Researcher: The target is GTP cyclohydrolase 1 feedback regulatory protein from Neoptera, possibly a single domain of it. The site is largely helical, with some strand and loop residues, and the binder is a nanobody.

The target sequence is: MEPVKNVPECLPVNFTYVAVKASLYASDSSVFGLDEAETKALVKKFSNYQKPVINGILLKAAPMEVVNALSQLGYRVVATTGEAEIVWTMQREIL

The starting nanobody is: EVQLLESGGGLVQPGGSLRLSCAASGRSFRTATDAWFRQAPGKERELVSEIDMLDVTSYADSVKGRFTISRDNSKNTLYLQMNSLKPEDTAVYYCNAVLPGRGKYFNYWGQGTLVTVSS

Folding the sequences together gives this model.
């Protein structure tokens, strides 16, 4: 009989995604996929201003300010696309 | 279940300092806000300070410049540094955590730690 084999310890990892859309030099950014708590925190950080857009919100913040705030919330950029306007797709683990 | 335990209260002279800690037991969790409240004898409980998930802080006017809220996410611990303490700061201090849920927020409270400021 062979000894007990190694058992893999791979646990499932779930992610949630958000997207930031703006040109690099814009002063406003659209953000999609935030939950309610994340929305409240970002709106408070960026001048207590938000404007609804289809499927998201507009914040009075340049895109890299928003990307960096989302990084502080545990998001990381996993894809970028666009030319005149850029979309940063960001993920975080759901624990 | 989330449990919060305050420590660091005690008797201190006016002008002194104390550092309160609030340890969260259990697994790591994302709070929407962490806060300190206090309740003096015969008074309603009042918000002292809060910090949100982006580290944006706020303070009651009565403590601005004297108290500092902070947290250490690696230790799941919230702090309140209290300097230049006055007799009117005498109260039971409570830790509060607000956790987001599906369509709701859940409030968790510690049992409190007594701070007495007197000669």
């Amino acid at each position: 009989m062979e000894p007990v084999k190694n058992v893999p310890e791979c646990l499932p990892v779930n992610f949630t995604y958000v997207a930031v859309k703006a040109s690099l030099y814009a002063s406003d950014s659209s953000v999609f996929g935030l939950d309610e708590a994340e929305t409240k925190a970002l709106v408070k950080k960026f001048s207590n201003y938000q404007k609804p857009v289809i499927n998201g919100i507009l914040l009075k913040a340049a895109p890299m300010e928003v990307v960096n705030a989302l990084s502080q919330l545990g998001y990381r950029v996993v894809a970028t696309t666009g030319e005149a306007e850029i979309v940063w797709t960001m993920q975080r683990e759901i624990l | 279940e989330v449990q919060l335990l305050e420590s660091g209260g005690g008797l201190v002279q006016p002008g002194g300092s104390l550092r309160l800690s609030c340890a969260a037991s259990g697994r790591s969790f994302r709070t929407a806000t962490d806060a300190w409240f206090r309740q003096a004898p015969g008074k309603e409980r009042e918000l002292v300070s809060e910090i949100d998930m982006l580290d944006v802080t706020s303070y009651a006017d009565s403590v601005k410049g004297r108290f500092t809220i902070s947290r250490d996410n690696s230790k799941n611990t919230l702090y309140l540094q209290m300097n230049s303490l006055k007799p009117e700061d005498t109260a039971v201090y409570y830790c509060n955590a607000v956790l987001p849920g599906r369509g709701k927020y859940f409030n968790y409270w510690g049992q409190g730690t007594l701070v007495t400021v007197s000669s």

How do they meet?

Modeller: Numbering runs sequentially along each chain, without an antibody scheme. The binder's CDR2 lays Met53 and Leu54 against a helical surface around target Ala41 and Leu73. Arg30 in CDR1 pairs with target Glu38, and Tyr105 in CDR3 rests on target Ala37. All structures and binding effects here are a prediction model's presumably reasonable guesses, not measurements.

Researcher: What happens with lysine in place of Ala32 and phenylalanine in place of Leu54?

Modeller: Ala32, in CDR1, only grazes target Ala37, while Leu54 nestles among target Ala41, Leu42, Lys45, Ala69, Gln72 and Leu73. Predicted affinity is far lower. The mutant cannot be placed reliably on the target. Either larger side chain might crowd the interface, but their effects cannot be separated.

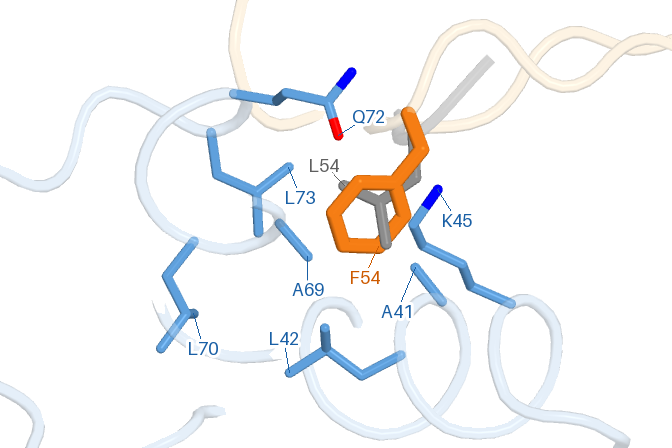
Phenylalanine in place of Leu54, with the old side chain gray, the new one orange, and target residues including Ala41, Leu42 and Leu73 blue. Only one of the repeated predictions is pictured each time, with dashes for its possible hydrogen bonds; only those that persist from model to model count as bonds in the text.

Researcher: And tyrosine in place of Leu54, alone?

Modeller: This replaces the same leucine on the helical patch, and is predicted to be severely damaging. Again no dependable binding arrangement emerges. I infer that this mostly nonpolar spot accommodates leucine but has trouble with a bulky, rigid ring.

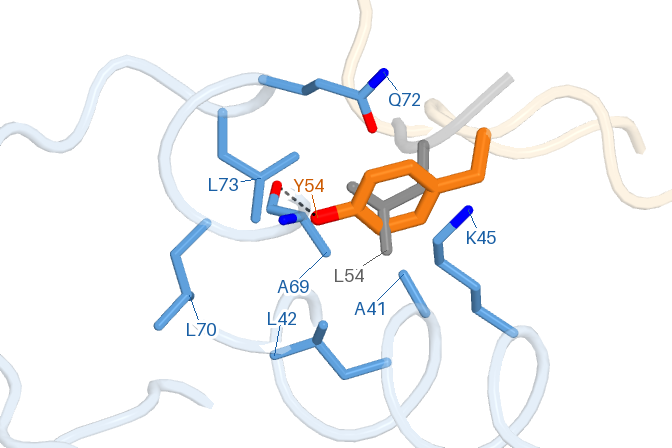
Tyrosine in place of Leu54, with target residues including Ala41, Lys45 and Leu73.

Researcher: What about isoleucine in place of Val56 with phenylalanine in place of Tyr105?

Modeller: Val56, in CDR2, lies against target Lys44 and Lys45. Tyr105 touches target Ala37 and hydrogen bonds to its backbone. The pair is predicted to be tolerated without gain, so the parent sequence stays. Ile56 keeps both lysine contacts, while Phe105, lacking the hydroxyl, loses the hydrogen bond but rests on target Glu36 and Ala37. Target Lys44 switches its salt bridge from binder Glu50 to Asp52. Similar shapes probably preserve the fit.

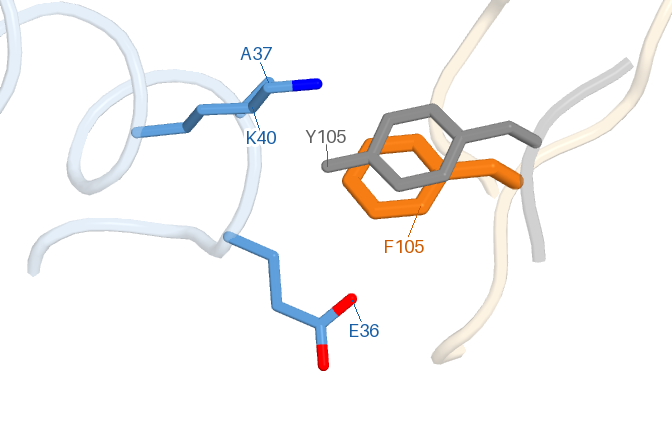
Phenylalanine in place of Tyr105, with target Glu36, Ala37 and Lys40.

Researcher: How does glutamate in place of Pro100 fare?

Modeller: This CDR3 proline has no consistent contact with the target. Predicted affinity is much higher, and the mutant becomes the parent sequence. Glu100 forms a salt bridge with target Arg92, despite lying near the similarly charged target Asp35. Binder Arg30 gains a salt bridge to that aspartate, and binder Asp52 settles against target Ala41. The likely benefit is a network of complementary charges, though removing proline may also free the loop.

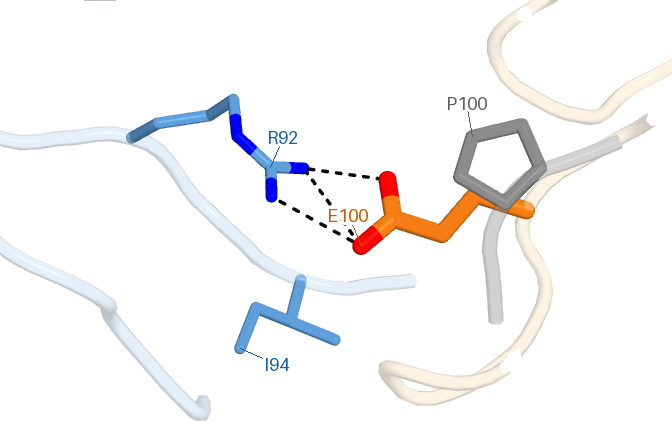
Glutamate in place of Pro100, with the old binder overlaid on the new pose beside target Arg92 and Ile94.

Researcher: Suppose we have arginine in place of Val56 and proline in place of Tyr105.

Modeller: Val56 contacts target Lys44 and Lys45. In this parent, Tyr105 lies on target Asp35 and Ala37 and hydrogen bonds to the aspartate. The combination is predicted to be very damaging, and yields no trustworthy pose. Arginine may be repelled by the lysines, and proline removes the aromatic ring while constraining the backbone. Either could be responsible.

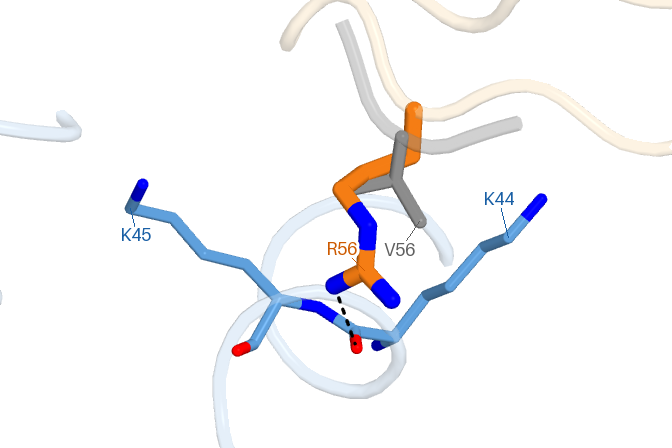
Arginine in place of Val56, with target Lys44 and Lys45.

Researcher: What does tyrosine in place of Glu50 do?

Modeller: Glu50, in CDR2, makes a salt bridge with target Lys44. The mutant's predicted affinity is far lower. Tyrosine hardly reaches the lysine, and other links disappear: binder Glu100 to target Arg92, and the hydrogen bonds from binder Arg30 and Arg102 to the backbones of target Leu73 and Leu95. That spread suggests the ring shifts the whole binder, so the lost charge may not be the main cause.

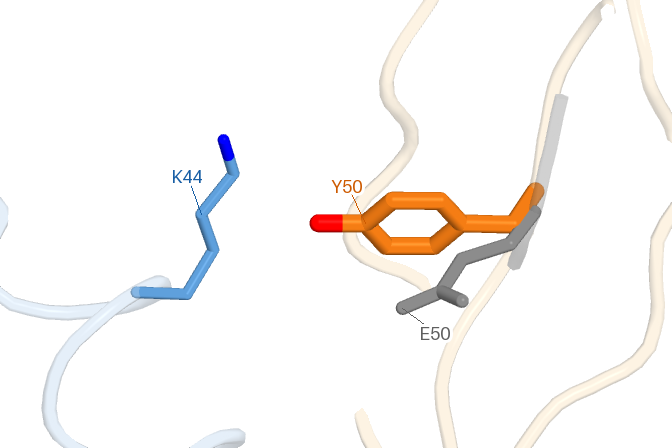
Tyrosine in place of Glu50, with target Lys44.

Researcher: And lysine in place of Tyr105?

Modeller: The tyrosine covers target Asp35 and Ala37, hydrogen bonding to the former. Replacing it is predicted to be highly damaging. Lysine finds no lasting partner, even with an aspartate available. Binder Glu100 loses its salt bridge, Arg30 its hydrogen bond to target Leu73, and Asp52 its contact with target Ala41. Since phenylalanine is tolerated in an earlier pair, the ring's broad surface is probably what matters.

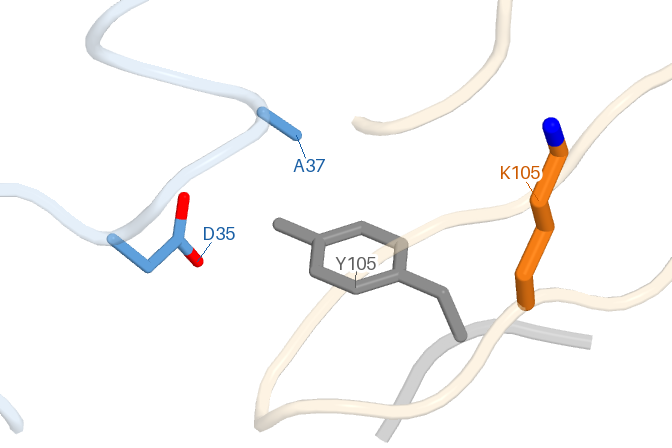
Lysine in place of Tyr105, with target Asp35 and Ala37.

Researcher: What follows from alanine in place of Asp55?

Modeller: This CDR2 aspartate hydrogen bonds to target Gln72 in the starting design, but only brushes it in the current parent. Predicted affinity is about the same, and the mutation is not kept. Alanine makes no stable contact, and binder Leu54 slips off target Gln72. Those contacts with the glutamine appear to contribute little.

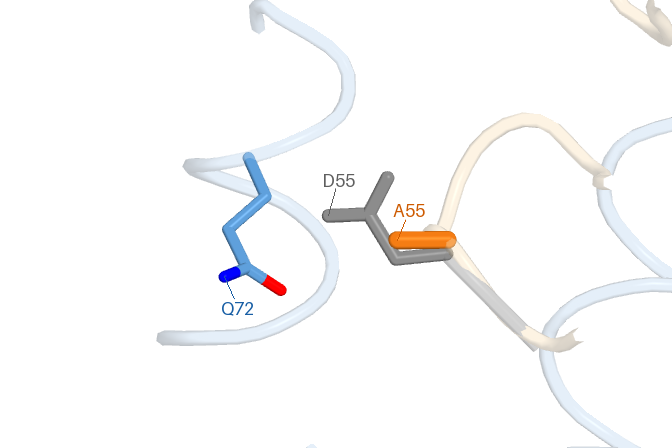
Alanine in place of Asp55, with target Gln72.

Researcher: How about valine in place of Leu54 with glutamate in place of Asp55?

Modeller: Leu54 fills the helical patch, and Asp55 skims target Gln72. Predicted affinity is much lower. Val54 still touches target Ala41, Lys45 and Leu73, with a backbone hydrogen bond to Lys45, but misses Leu42, Ala69 and Gln72. Glu55 remains marginal. Binder Arg30 loses its hydrogen bond to target Leu73 and its packing against Arg92, and binder Glu50 loses its salt bridge. I suspect valine is too short, although the glutamate may share the blame.

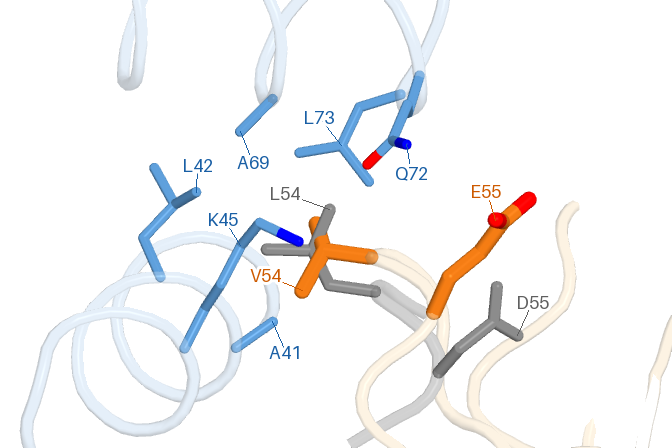
Valine in place of Leu54 and glutamate in place of Asp55, with target residues including Leu42, Lys45 and Gln72.

Researcher: Take phenylalanine in place of Glu50 and serine in place of Met53.

Modeller: Glu50 pairs with target Lys44, while Met53 stretches across target Ala37, Glu38, Ala41 and Leu73. This mutant is predicted to be strongly damaging, and its position on the target is unresolved. Small, polar serine probably cannot replace methionine's nonpolar surface, but an aromatic ring at binder position 50 is already suspect, so methionine's own importance remains uncertain.

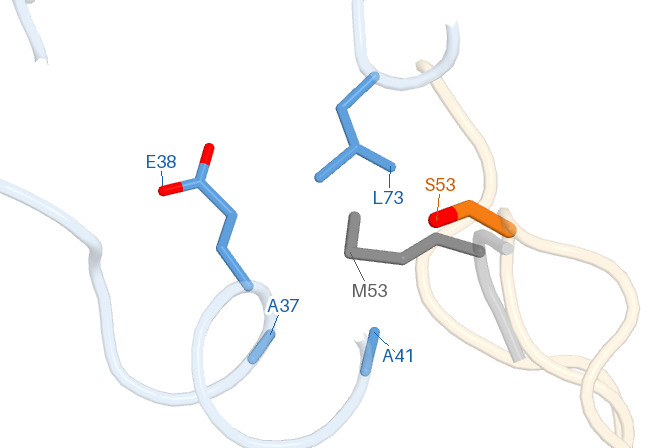
Serine in place of Met53, with the mutant overlaid on the earlier design's pose beside target Ala37, Glu38, Ala41 and Leu73.

Researcher: What about glycine in place of Val56 and isoleucine in place of Thr57?

Modeller: Val56 leans on target Lys44 and Lys45, while its CDR2 neighbour Thr57 has no regular contact. The pair is predicted to be advantageous, and both join Glu100 in the parent sequence. Gly56 scarcely meets target Lys44, but Ile57 makes a backbone hydrogen bond to it. Binder Glu50 loses its salt bridge to that lysine, so the bridge seems dispensable. Glycine may let the backbone approach more closely, though neither mutation can be credited alone.

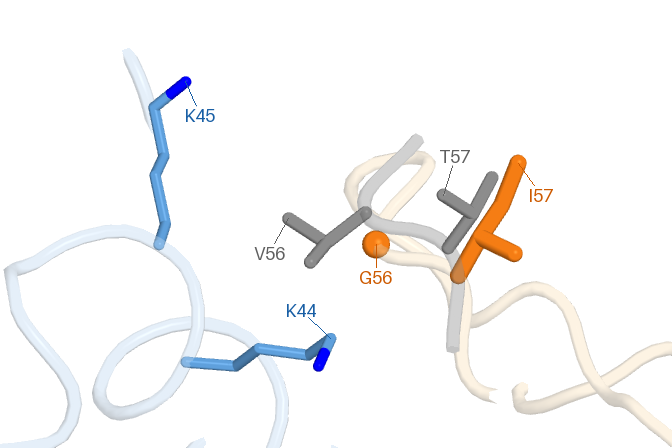
Glycine in place of Val56 and isoleucine in place of Thr57, with target Lys44 and Lys45.

Researcher: What happens with leucine in place of Ala32 and aspartate in place of Ser58?

Modeller: Ala32 lightly touches target Ala37, and Ser58, in CDR2, is at the fringe of target Lys44. Predicted affinity is lower than the new parent's. Leu32 presses on target Ala37 and Asp58 forms a salt bridge with Lys44, but binder Met53 loses target Ala41, and binder Tyr105 loses its hold on target Asp35. The new contacts seem to displace more useful ones.

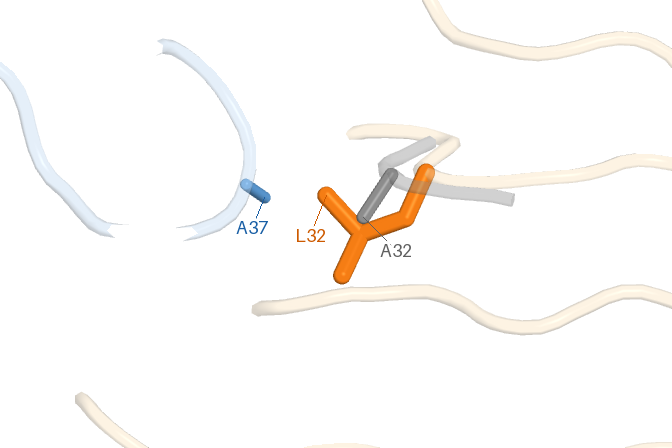
Leucine in place of Ala32, with target Ala37.

Researcher: And leucine in place of Ala32 by itself?

Modeller: The alanine has just that glancing contact with target Ala37. The single mutation is predicted to be severely damaging. Leucine again sits on target Ala37, while binder Met53 parts from target Ala41 and binder Tyr105 no longer packs against target Asp35 or Ala37. Extra bulk here probably wedges neighbouring side chains off the surface.

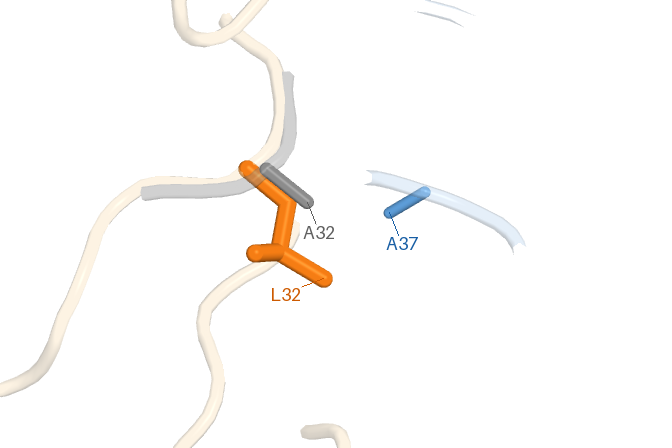
Leucine in place of Ala32, beside target Ala37.

Researcher: How do histidine in place of Ser58 and tyrosine in place of Gly101 fare?

Modeller: Ser58 grazes target Lys44, and Gly101, in CDR3, grazes target Leu95. The pair is predicted to be tolerated with no real change, and the parent sequence stands. His58 has no persistent contact, and Tyr101 still only brushes the leucine. Both positions probably lie at the rim, where a ring has room but little to grip.

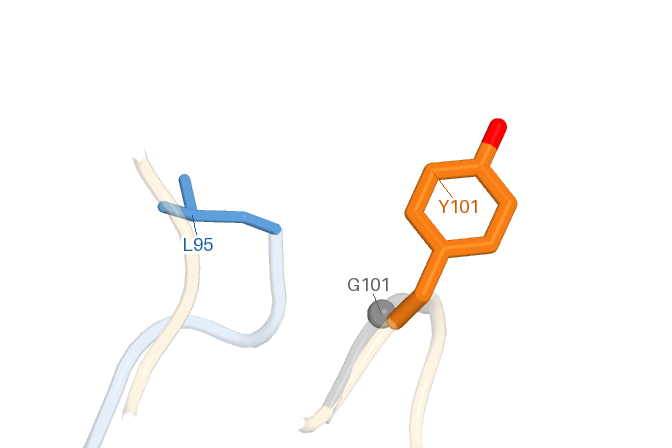
Tyrosine in place of Gly101, with target Leu95.

Researcher: What does lysine in place of Arg30 do?

Modeller: Arg30 forms salt bridges with target Asp35 and Glu38, hydrogen bonds to the backbone of target Leu73, and lies against target Arg92 despite their like charges. With lysine, predicted affinity is lower. The hydrogen bond and the Arg92 contact survive, but the salt bridges go. Arginine's broad guanidinium group can probably span the two acids in a way that lysine's single amino group cannot.

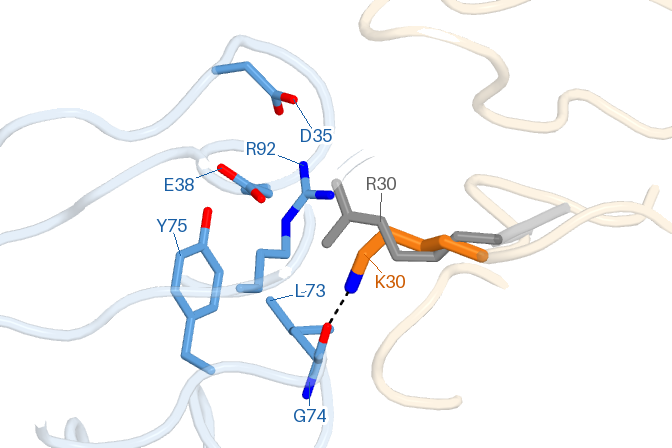
Lysine in place of Arg30, with target residues including Asp35, Glu38, Leu73 and Arg92.

Researcher: And aspartate in place of Ser58 by itself?

Modeller: The serine makes only slight contact with target Lys44. Predicted affinity is essentially unchanged, so the mutation is not carried forward. Asp58 forms a salt bridge with that lysine, as does binder Asp52. The lysine may be exposed enough that pairing with it merely repays the cost of displacing water.

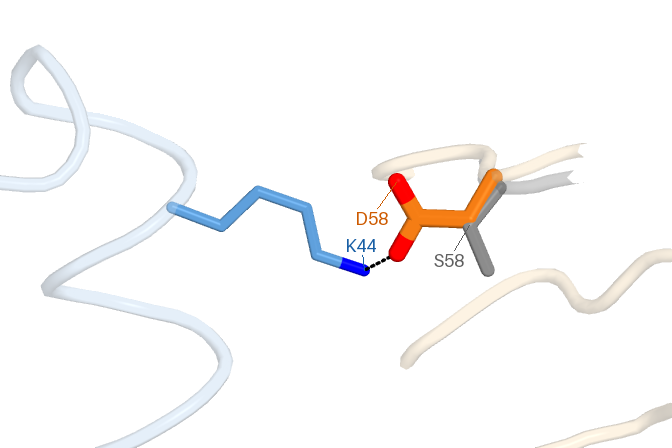
Aspartate in place of Ser58, with target Lys44.

Researcher: What about threonine in place of Ser28 with leucine in place of Ala32?

Modeller: Ser28, in CDR1, has no settled contact, and Ala32 just reaches target Ala37. The mutant is predicted to be damaging. Thr28 skims target Leu95 and Leu32 rests on target Ala37. Once more, binder Met53 loses target Ala41 and binder Tyr105 loses target Asp35, which points to crowding by leucine. The contacts do not explain why leucine fares worse alone than in either pair.

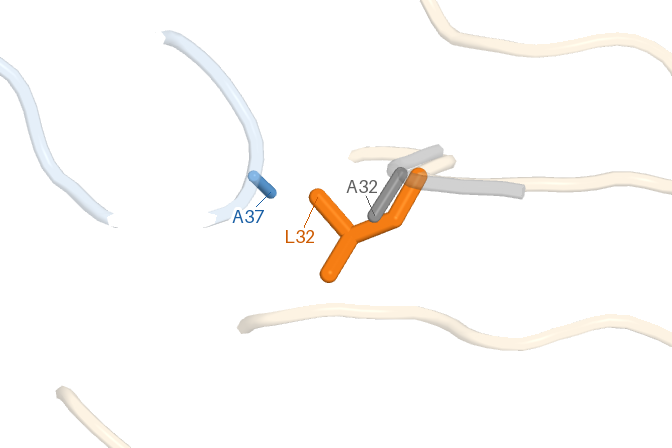
Leucine in place of Ala32, shown with target Ala37.

Researcher: Which design comes out best overall?

Modeller: The one with glycine in place of Val56, isoleucine in place of Thr57 and glutamate in place of Pro100. Its predicted affinity is far higher than the starting design's, and its interface is modelled with confidence.

Its sequence is: EVQLLESGGGLVQPGGSLRLSCAASGRSFRTATDAWFRQAPGKERELVSEIDMLDGISYADSVKGRFTISRDNSKNTLYLQMNSLKPEDTAVYYCNAVLEGRGKYFNYWGQGTLVTVSS

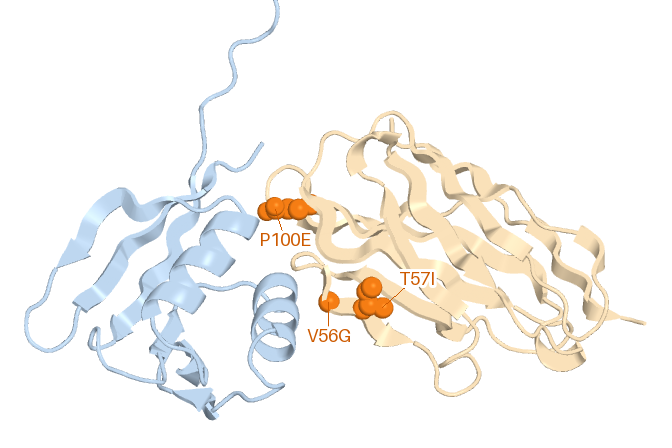
The whole final complex, with the target pale blue, the binder pale orange and the side chains that differ from the start as orange spheres.

Researcher: So what does this target want from a binder?

Modeller: The predictions favor aliphatic side chains on the helical patch around target Ala41 and Leu73: leucine at binder position 54 and, less certainly, methionine at 53. They also favor matched charges, with binder Arg30 spanning target Asp35 and Glu38 and binder Glu100 facing target Arg92. An aromatic ring suits binder position 105, over target Ala37, with a small residue at binder position 32 to leave it room. At target Lys44, they favor the binder's Gly56 and Ile57 together, with a backbone hydrogen bond, while extra salt bridges bring no clear gain.

On the binder, the predictions argue against aromatic rings at 50 or 54, leucine at 32, and lysine at 30 or 105. Valine at 54, arginine at 56 and proline at 105 are also doubtful, though each appears only alongside another mutation. Positions 55, 58 and 101 accept some substitutions, with no predicted benefit.